Swapping residues on a nanobody against a nitrous oxide reductase maturation protein

A methionine, with its long, flexible, greasy side chain, is the most distinctive residue at this site. It sits on a strand among valines, glutamines and charged residues of the target, a bacterial outer-membrane lipoprotein known as nitrous oxide reductase maturation protein. The binder was a 113-residue nanobody. Everything said here about binding comes from computed structures and computed outcomes, with nothing measured.

Target sequence: MNIVDKQHAAQYVTKKGKQFKFDAIECMVNQLREVDEKDIAVIVVSDYGNPGEMTDGVKAIYLVSPKIKSPMGAFLSAFGEKEKAALTQKDFTGELYDWNAIKAKLAKD

Starting nanobody: EVQLVESGGGVVQPGGSLRLSCVASRIISRNTLMAWYRQTPGNQRDWLATILNSRLQFYADSVKGRFTVSRDNAKNTVYLQMNSLRPEDTALYYCRDQNNNYWGQGTLVTVSS

Modelled complex:
Amino acid sequence: MNIVDKQHAAQYVTKKGKQFKFDAIECMVNQLREVDEKDIAVIVVSDYGNPGEMTDGVKAIYLVSPKIKSPMGAFLSAFGEKEKAALTQKDFTGELYDWNAIKAKLAKD
Amino acid sequence: EVQLVESGGGVVQPGGSLRLSCVASRIISRNTLMAWYRQTPGNQRDWLATILNSRLQFYADSVKGRFTVSRDNAKNTVYLQMNSLRPEDTALYYCRDQNNNYWGQGTLVTVSS
């Protein structure tokens, strides 16, 4: 297993079959800016609300919270379930984003 | 090294169904992404579906709703259930271990009226 932080891992696989794994979601999002998403077969991210589980990165809810550290320092976590994302936001503060919004958020920085 | 062997291809009429199987020579890790592709002559292999587990499955738009990928880890087997088949589904179908880049030899599906 090459992923050190199992709660913030990410990977994508292209339709031609190349796999890319990341220690942090923000690293994957940064690299994805250089590819056309039509060429991507799979985007999966660790589900912070269900440790050990992965979820569909395109359908996930993303939380940027100063109280939840991530390996590259963007404080970014992903959730497969909207209710768990909302509860975590309530407990730890921060802002929720869908996939398109988190891509836009990270592109500004 | 893992060998992947597809089976279940054949000739079927439009609107029919087939179930493809892909048996691995060794145990496939539960964390391995397994996929189905197909290829027509003169073209690159097209991605169809990917599975990690019973809850995480991905489909190309061209087959969504008609094809279902599944896996049985106890049997080291991945399946592709193909329903509502069309002539354009005629192709050589490949199983793939996406994590380790292993391909099967393919099984031929022919859909003809």

Numbering runs sequentially along each chain rather than by an antibody scheme, and swaps always refer to the binder. In the starting model, binder CDR2 residues Leu52 and Leu56 lay against that methionine, Met54, while Thr50 and Phe58 rested on target Val42. Framework Trp47 leaned on target Lys15 and Ala41, and CDR3 reached target Gly17 and Gln19. Each candidate was built from, and compared with, the parent sequence, meaning the best design up to that point.

The first candidate, L33A/R96L, showed a decrease in predicted binding. Binder Leu33 in CDR1 had only grazed target Gln11, Val13 and Gln19, whereas Arg96 in CDR3 had hydrogen-bonded to the backbone of target Gly17. A leucine side chain cannot make that bond, which may have mattered, but the candidate gave no reliable pose to check.

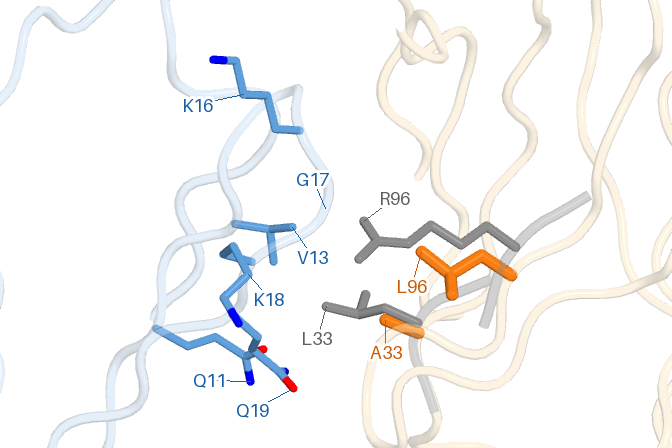
L33A/R96L near target Gln11, Val13, Gly17 and Gln19, with old side chains in gray, new ones in orange and target residues in blue. In every panel, a dashed line is a polar contact in that particular model; the text counts only contacts that most of the models share.

For L52F/F58S/N99I, the calculations indicated that complex formation was disfavored. The swaps put a bulkier ring where the binder met target Met54, removed the ring covering target Val42, Val44 and Asp56, and took away a CDR3 hydrogen bond to target Gln19. With no dependable pose, the blame could not be divided.

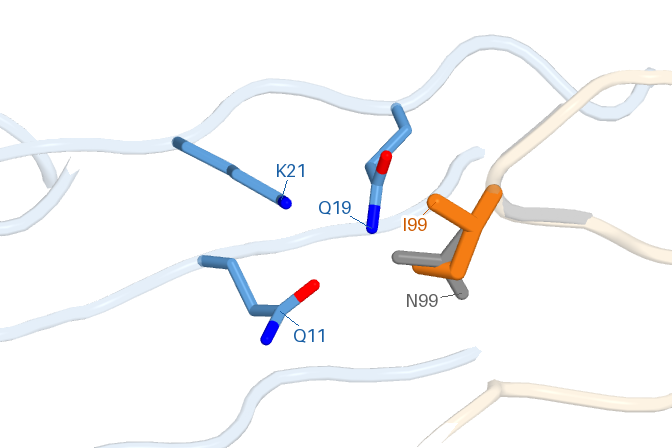
N99I laid onto the parent's pose, with target Gln11, Gln19 and Lys21.

N99Y alone was predicted to perform worse than the parent sequence. Binder Asn99 had hydrogen-bonded to target Gln19, and the tyrosine version could not be placed with confidence. Tyrosine can also hydrogen-bond, so its bulk and longer reach were plausibly the trouble.

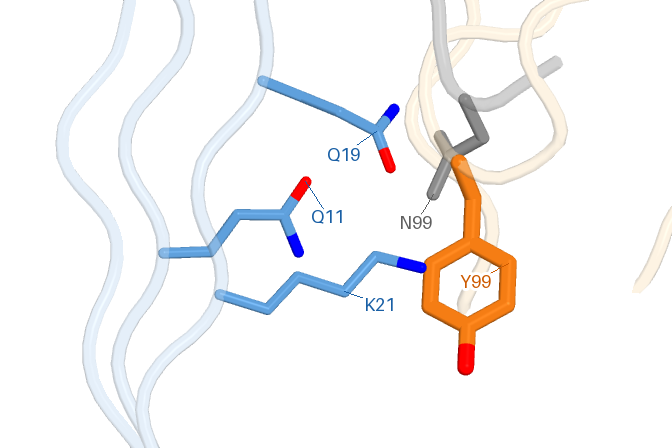
N99Y beside target Gln11, Gln19 and Lys21.

With L56R/F58A/N99S, the binder likely ranked far below the parent sequence. Binder Leu56 had lain across target Val44, Met54, Thr55 and Asp56. Arginine might seem a good partner for that aspartate, but no trustworthy pose emerged. Adding charge while stripping the neighboring Phe58 ring probably spoiled the nonpolar patch, and the bond from Asn99 was at stake too.

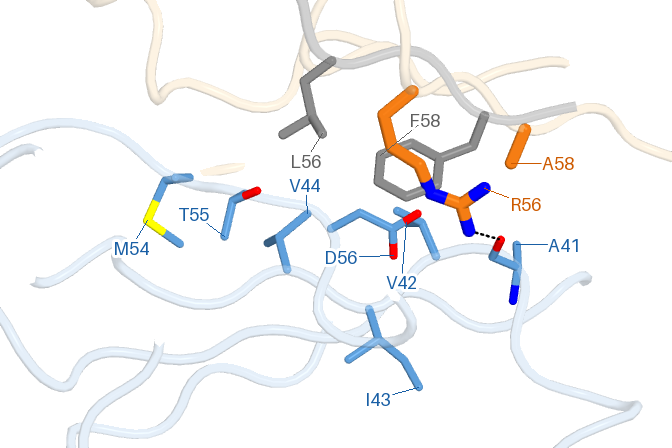
L56R/F58A against target Val42, Val44, Met54 and Asp56.

With L52A/Q57A/N99T, the binder gripped the target better in the model, and this became the parent sequence. Binder position 52 went from resting on target Met54 to brushing Val44, position 57 had no lasting contact in either form, and Thr99 hydrogen-bonded to target Gln11 in place of Gln19.

The pose shifted as well. Binder Leu33 settled on target Gln11, while binder Tyr37 and Asn53 bonded to the backbones of target Gly17 and Met54, respectively, and Arg96 stopped pressing on Gly17. Smaller side chains may have allowed this reseating, though no one swap could be credited.

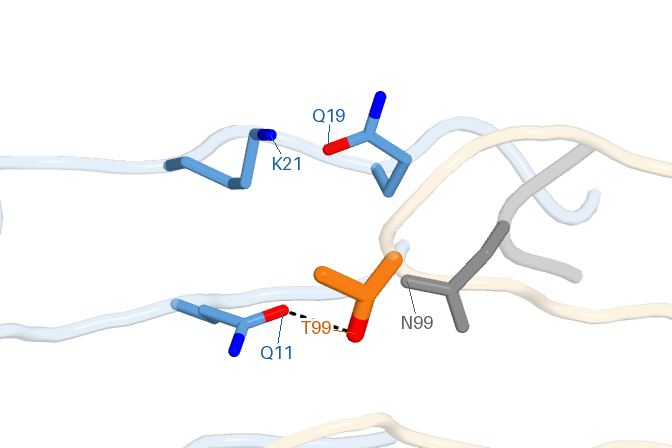
N99T among target Gln11, Gln19 and Lys21.

On R30K/L33I/T99I, predicted binding went sharply down, and no convincing pose was found. In the parent, binder Arg30 formed a salt bridge with target Glu53, Leu33 lay on target Gln11 and Val44, and Thr99 bonded to Gln11. The swaps look conservative, but lysine is shorter than arginine, isoleucine branches earlier than leucine, and replacing threonine removed a hydroxyl.

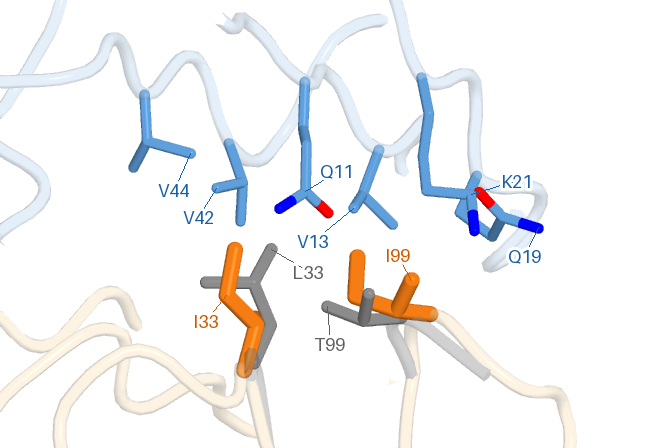
L33I and T99I superimposed on the parent's pose, near target Gln11, Gln19 and Val44.

S54K produced essentially no change in predicted binding. Neither serine nor lysine at this CDR2 position held a contact with the target, so the added charge presumably faced solvent. The parent was kept.

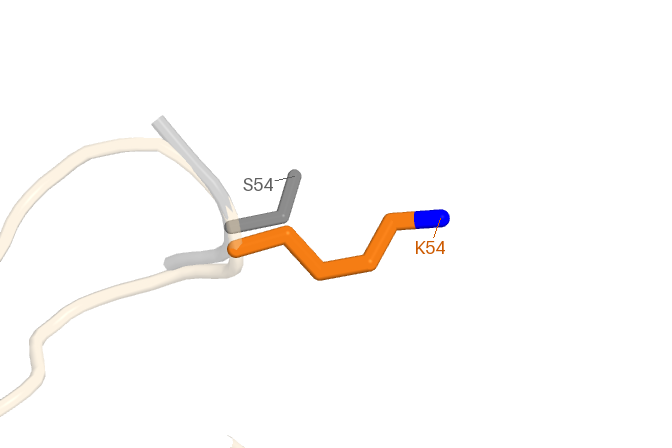
S54K, with no target residue near enough to draw.

N101D was, by the calculations, neutral toward complex formation and was not carried forward. This CDR3 position made no persistent contact as asparagine or aspartate, two short side chains of nearly the same shape.

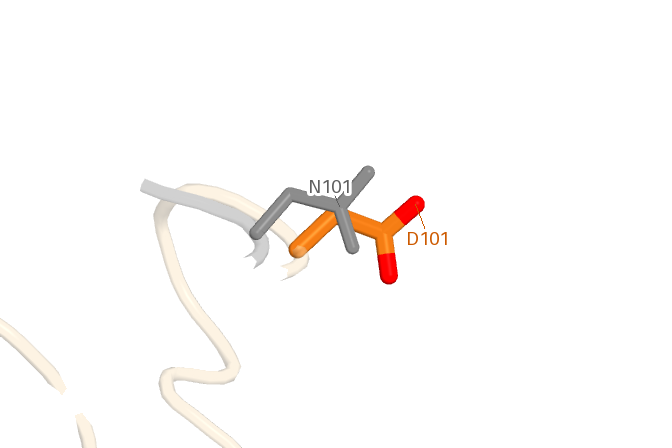
N101D, with no target residue within drawing range.

The R30W/L33V form was predicted to perform far worse than the parent sequence and had no reliable pose. Tryptophan could not reproduce the salt bridge to target Glu53, and valine had less reach toward target Gln11 and Val44. Either CDR1 swap could have done the damage.

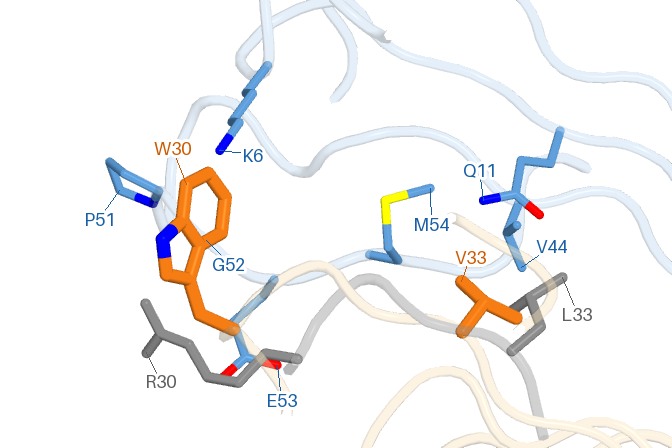
R30W/L33V near target Gln11, Val44 and Glu53.

With L56V/N101Y, the binder likely ranked far above the parent sequence, which it replaced. Binder Val56 kept the leucine's contacts with target Thr55 and Asp56. Tyr101 reached the target where asparagine had not, lying against Gln19 and hydrogen-bonding to its backbone. A tyrosine suits such a polar strand because it offers both a flat ring and a hydroxyl.

In the shifted pose, binder Tyr37 gained a bond to the backbone of target Lys15, and the Thr99 backbone bonded to target Gln19. Binder Leu33 lifted off target Gln11 and Val44, and Gln98 off Val13.

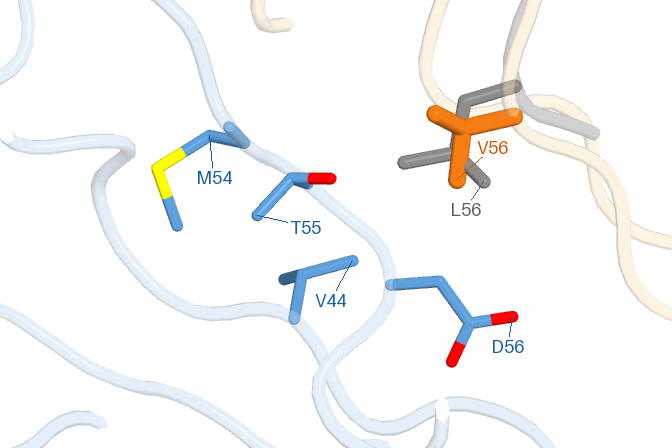
L56V beside target Val44, Met54, Thr55 and Asp56.

With T50S/F58A, the modelled grip was much worse. Binder position 50 left target Val42 and only skimmed Val13. Phe58 had spanned target Val42, Ile43, Val44 and Asp56, whereas alanine met just Ala41 and Val42. The binder moved, and its Tyr37 bond to target Lys15 and its Thr99 and Tyr101 bonds to Gln19 were lost. Some new contacts formed, but trimming both side chains over Val42 probably left too little nonpolar surface.

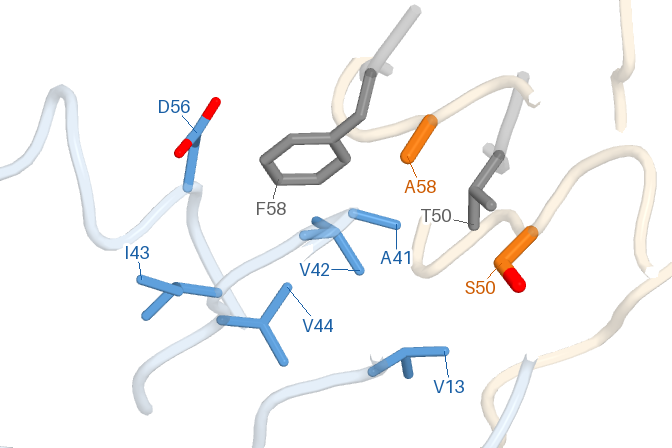
T50S/F58A over target Val13, Ala41, Val42 and Val44.

On R30D/N31Y, predicted binding fell a long way. Binder Asp30 lost the salt bridge and put a negative charge near target Glu53. Tyr31 kept the asparagine's bond to the backbone of target Gly52 and added contacts with Lys6, Gln11 and Met54, while binder Arg55 picked up Glu53. However, binder Tyr37 and Trp47 both let go of target Lys15. The charge reversal was a plausible cause, and the new contacts evidently did not compensate.

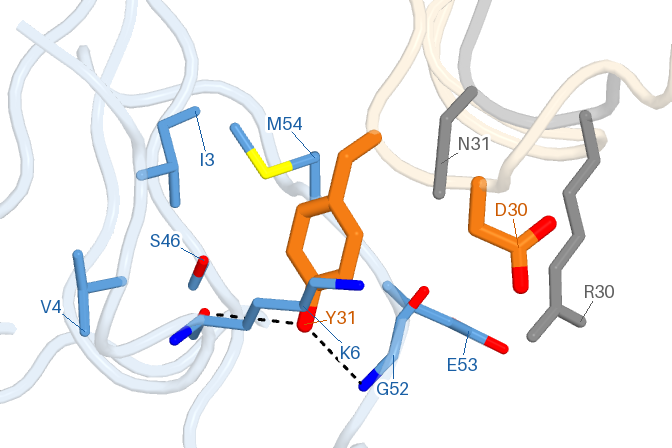
R30D/N31Y near target Lys6, Gly52, Glu53 and Met54.

The reversion V56L left predicted binding about unchanged, so valine stayed. Leucine touched target Met54 as well as Thr55 and Asp56, but binder Tyr37 and Asn53 lost their bonds to the backbones of target Gly17 and Met54. Since either aliphatic residue served, the earlier gain from L56V/N101Y most likely came from the tyrosine.

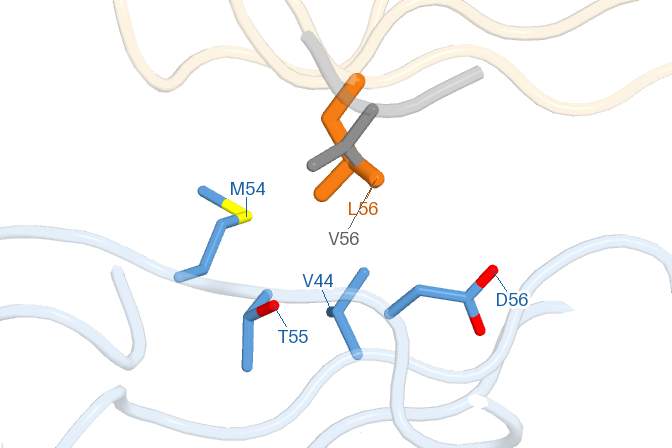
V56L against target Met54, Thr55 and Asp56.

For V56E, the calculations indicated that complex formation was strongly disfavored, with no credible pose. Binder Val56 had rested on target Thr55 and Asp56, so glutamate probably met a like charge while also giving up nonpolar contact.

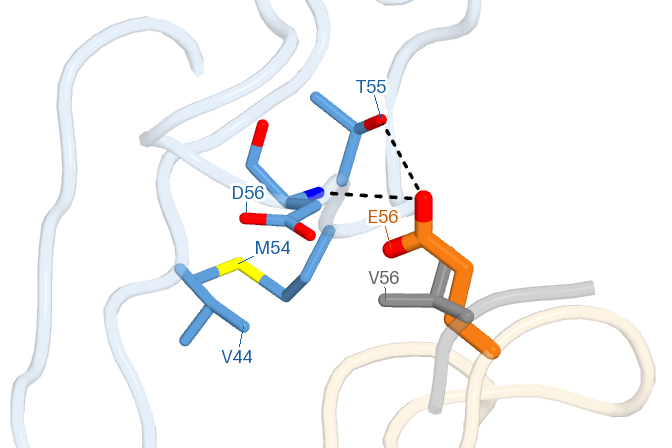
V56E next to target Met54, Thr55 and Asp56.

The S29V/F58N/T99I form was predicted to perform far worse than the parent sequence and could not be posed reliably. Binder Ser29 had made no regular contact, and Thr99 was bonding to target Gln19 through its backbone, which isoleucine could in principle retain. That made the polar asparagine over target Val42 and Val44 a natural suspect, although every candidate carrying Ile99 had fared poorly.

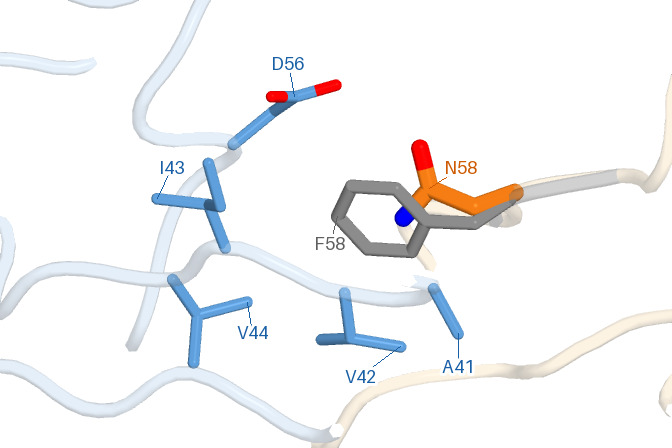
F58N overlaid on the parent's pose, with target Val42, Ile43, Val44 and Asp56.

With F58H/Q98A, the binder likely ranked far below the parent sequence, again without a dependable pose. Histidine kept a ring over target Val42 and Val44, but a more polar one. Binder Gln98 in CDR3 had only lightly touched the target around Val13, Gly17 and Gln19, yet its loss could have contributed.

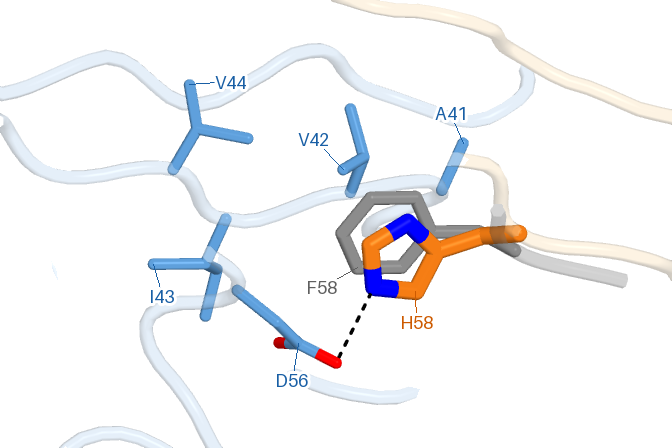
F58H by target Val42, Ile43, Val44 and Asp56.

With F58V, the modelled grip was better, and this became the parent sequence. Valine covered less than the ring had, sitting on target Ala41 and Val42, and the pose shifted. Binder Leu33 returned to target Gln11 and Val44, and the Asn31 backbone bonded to Gln11. In exchange, binder Tyr37 lost target Lys15, Thr50 left Val42, and the Thr99 backbone released Gln19. A compact but still hydrophobic side chain apparently let CDR1 seat more favorably.

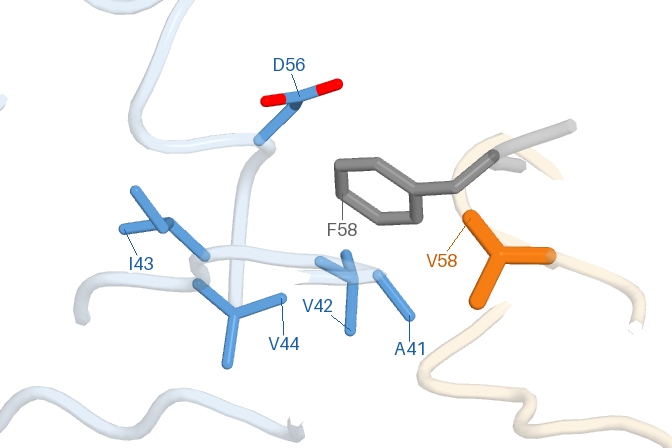
F58V among target Ala41, Val42, Val44 and Asp56.

On A52L/V58F/Y101G, predicted binding dropped steeply. Binder Leu52 lay on target Met54, as alanine by now did, and Phe58 spread back over target Val42, Val44 and Asp56. Gly101 scarcely reached target Gln19, whereas the tyrosine had bonded to it and lain along both Gln19 and Lys21. The pose moved, with CDR1 gaining bonds to the target Gly52 backbone while binder Asn31 lost Gln11 and Tyr37 lost Gly17. The result fitted the earlier evidence for Tyr101 and Val58, without separating the swaps.

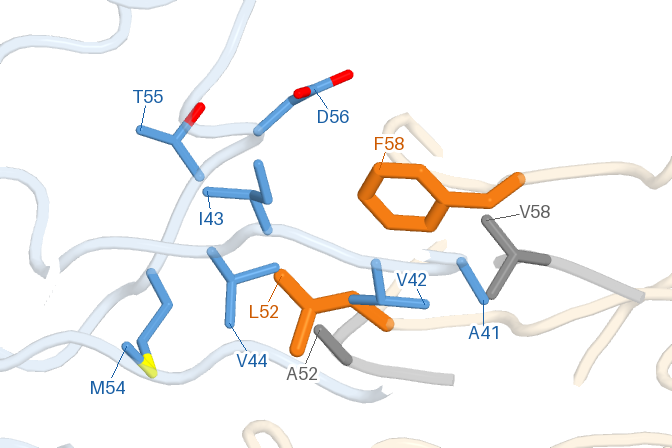
A52L and V58F near target Val42, Val44, Met54 and Asp56.

The best design overall was therefore the F58V candidate, carrying L52A/L56V/Q57A/F58V/N99T/N101Y relative to the start. It was predicted to bind far better than the starting nanobody, with a confidently modelled interface.

Final sequence: EVQLVESGGGVVQPGGSLRLSCVASRIISRNTLMAWYRQTPGNQRDWLATIANSRVAVYADSVKGRFTVSRDNAKNTVYLQMNSLRPEDTALYYCRDQTNYYWGQGTLVTVSS

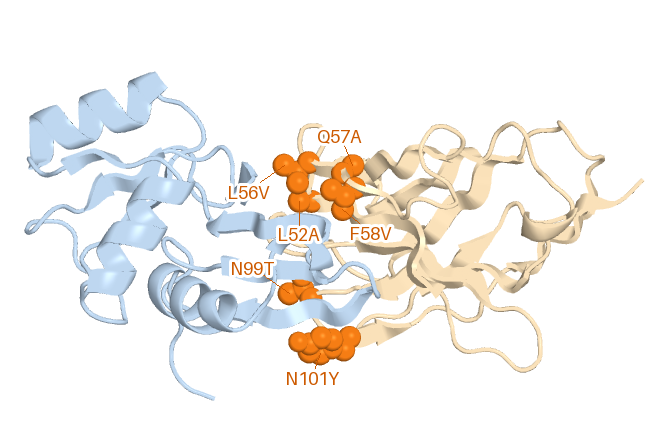
The final complex, with the target in pale blue, the binder in pale orange and side chains that differ from the start as orange spheres.

For this target, the predictions favored modest nonpolar side chains in CDR2. Binder position 58 did best as valine on target Ala41 and Val42, and position 56 took valine or leucine against target Thr55 and Asp56. Binder Ala52 and Leu33 lay on target Met54, although neither was tested alone. In CDR3, the favored arrangement was Tyr101 along target Gln19 and Lys21, with a small polar Thr99 bonding to target Gln11.

Also worth keeping were binder Arg30, paired with target Glu53, and Trp47, lying on target Lys15, Gly17 and Ala41. Binder Tyr37 and Gln98 bonded to the target backbone at Gly17, as Asn53 did at Met54. The predictions argued directly against glutamate at binder position 56 and tyrosine at 99. From combined swaps only, they also discouraged alanine or polar residues at 58, isoleucine at 99, glycine at 101, and replacing Arg30 or Leu33.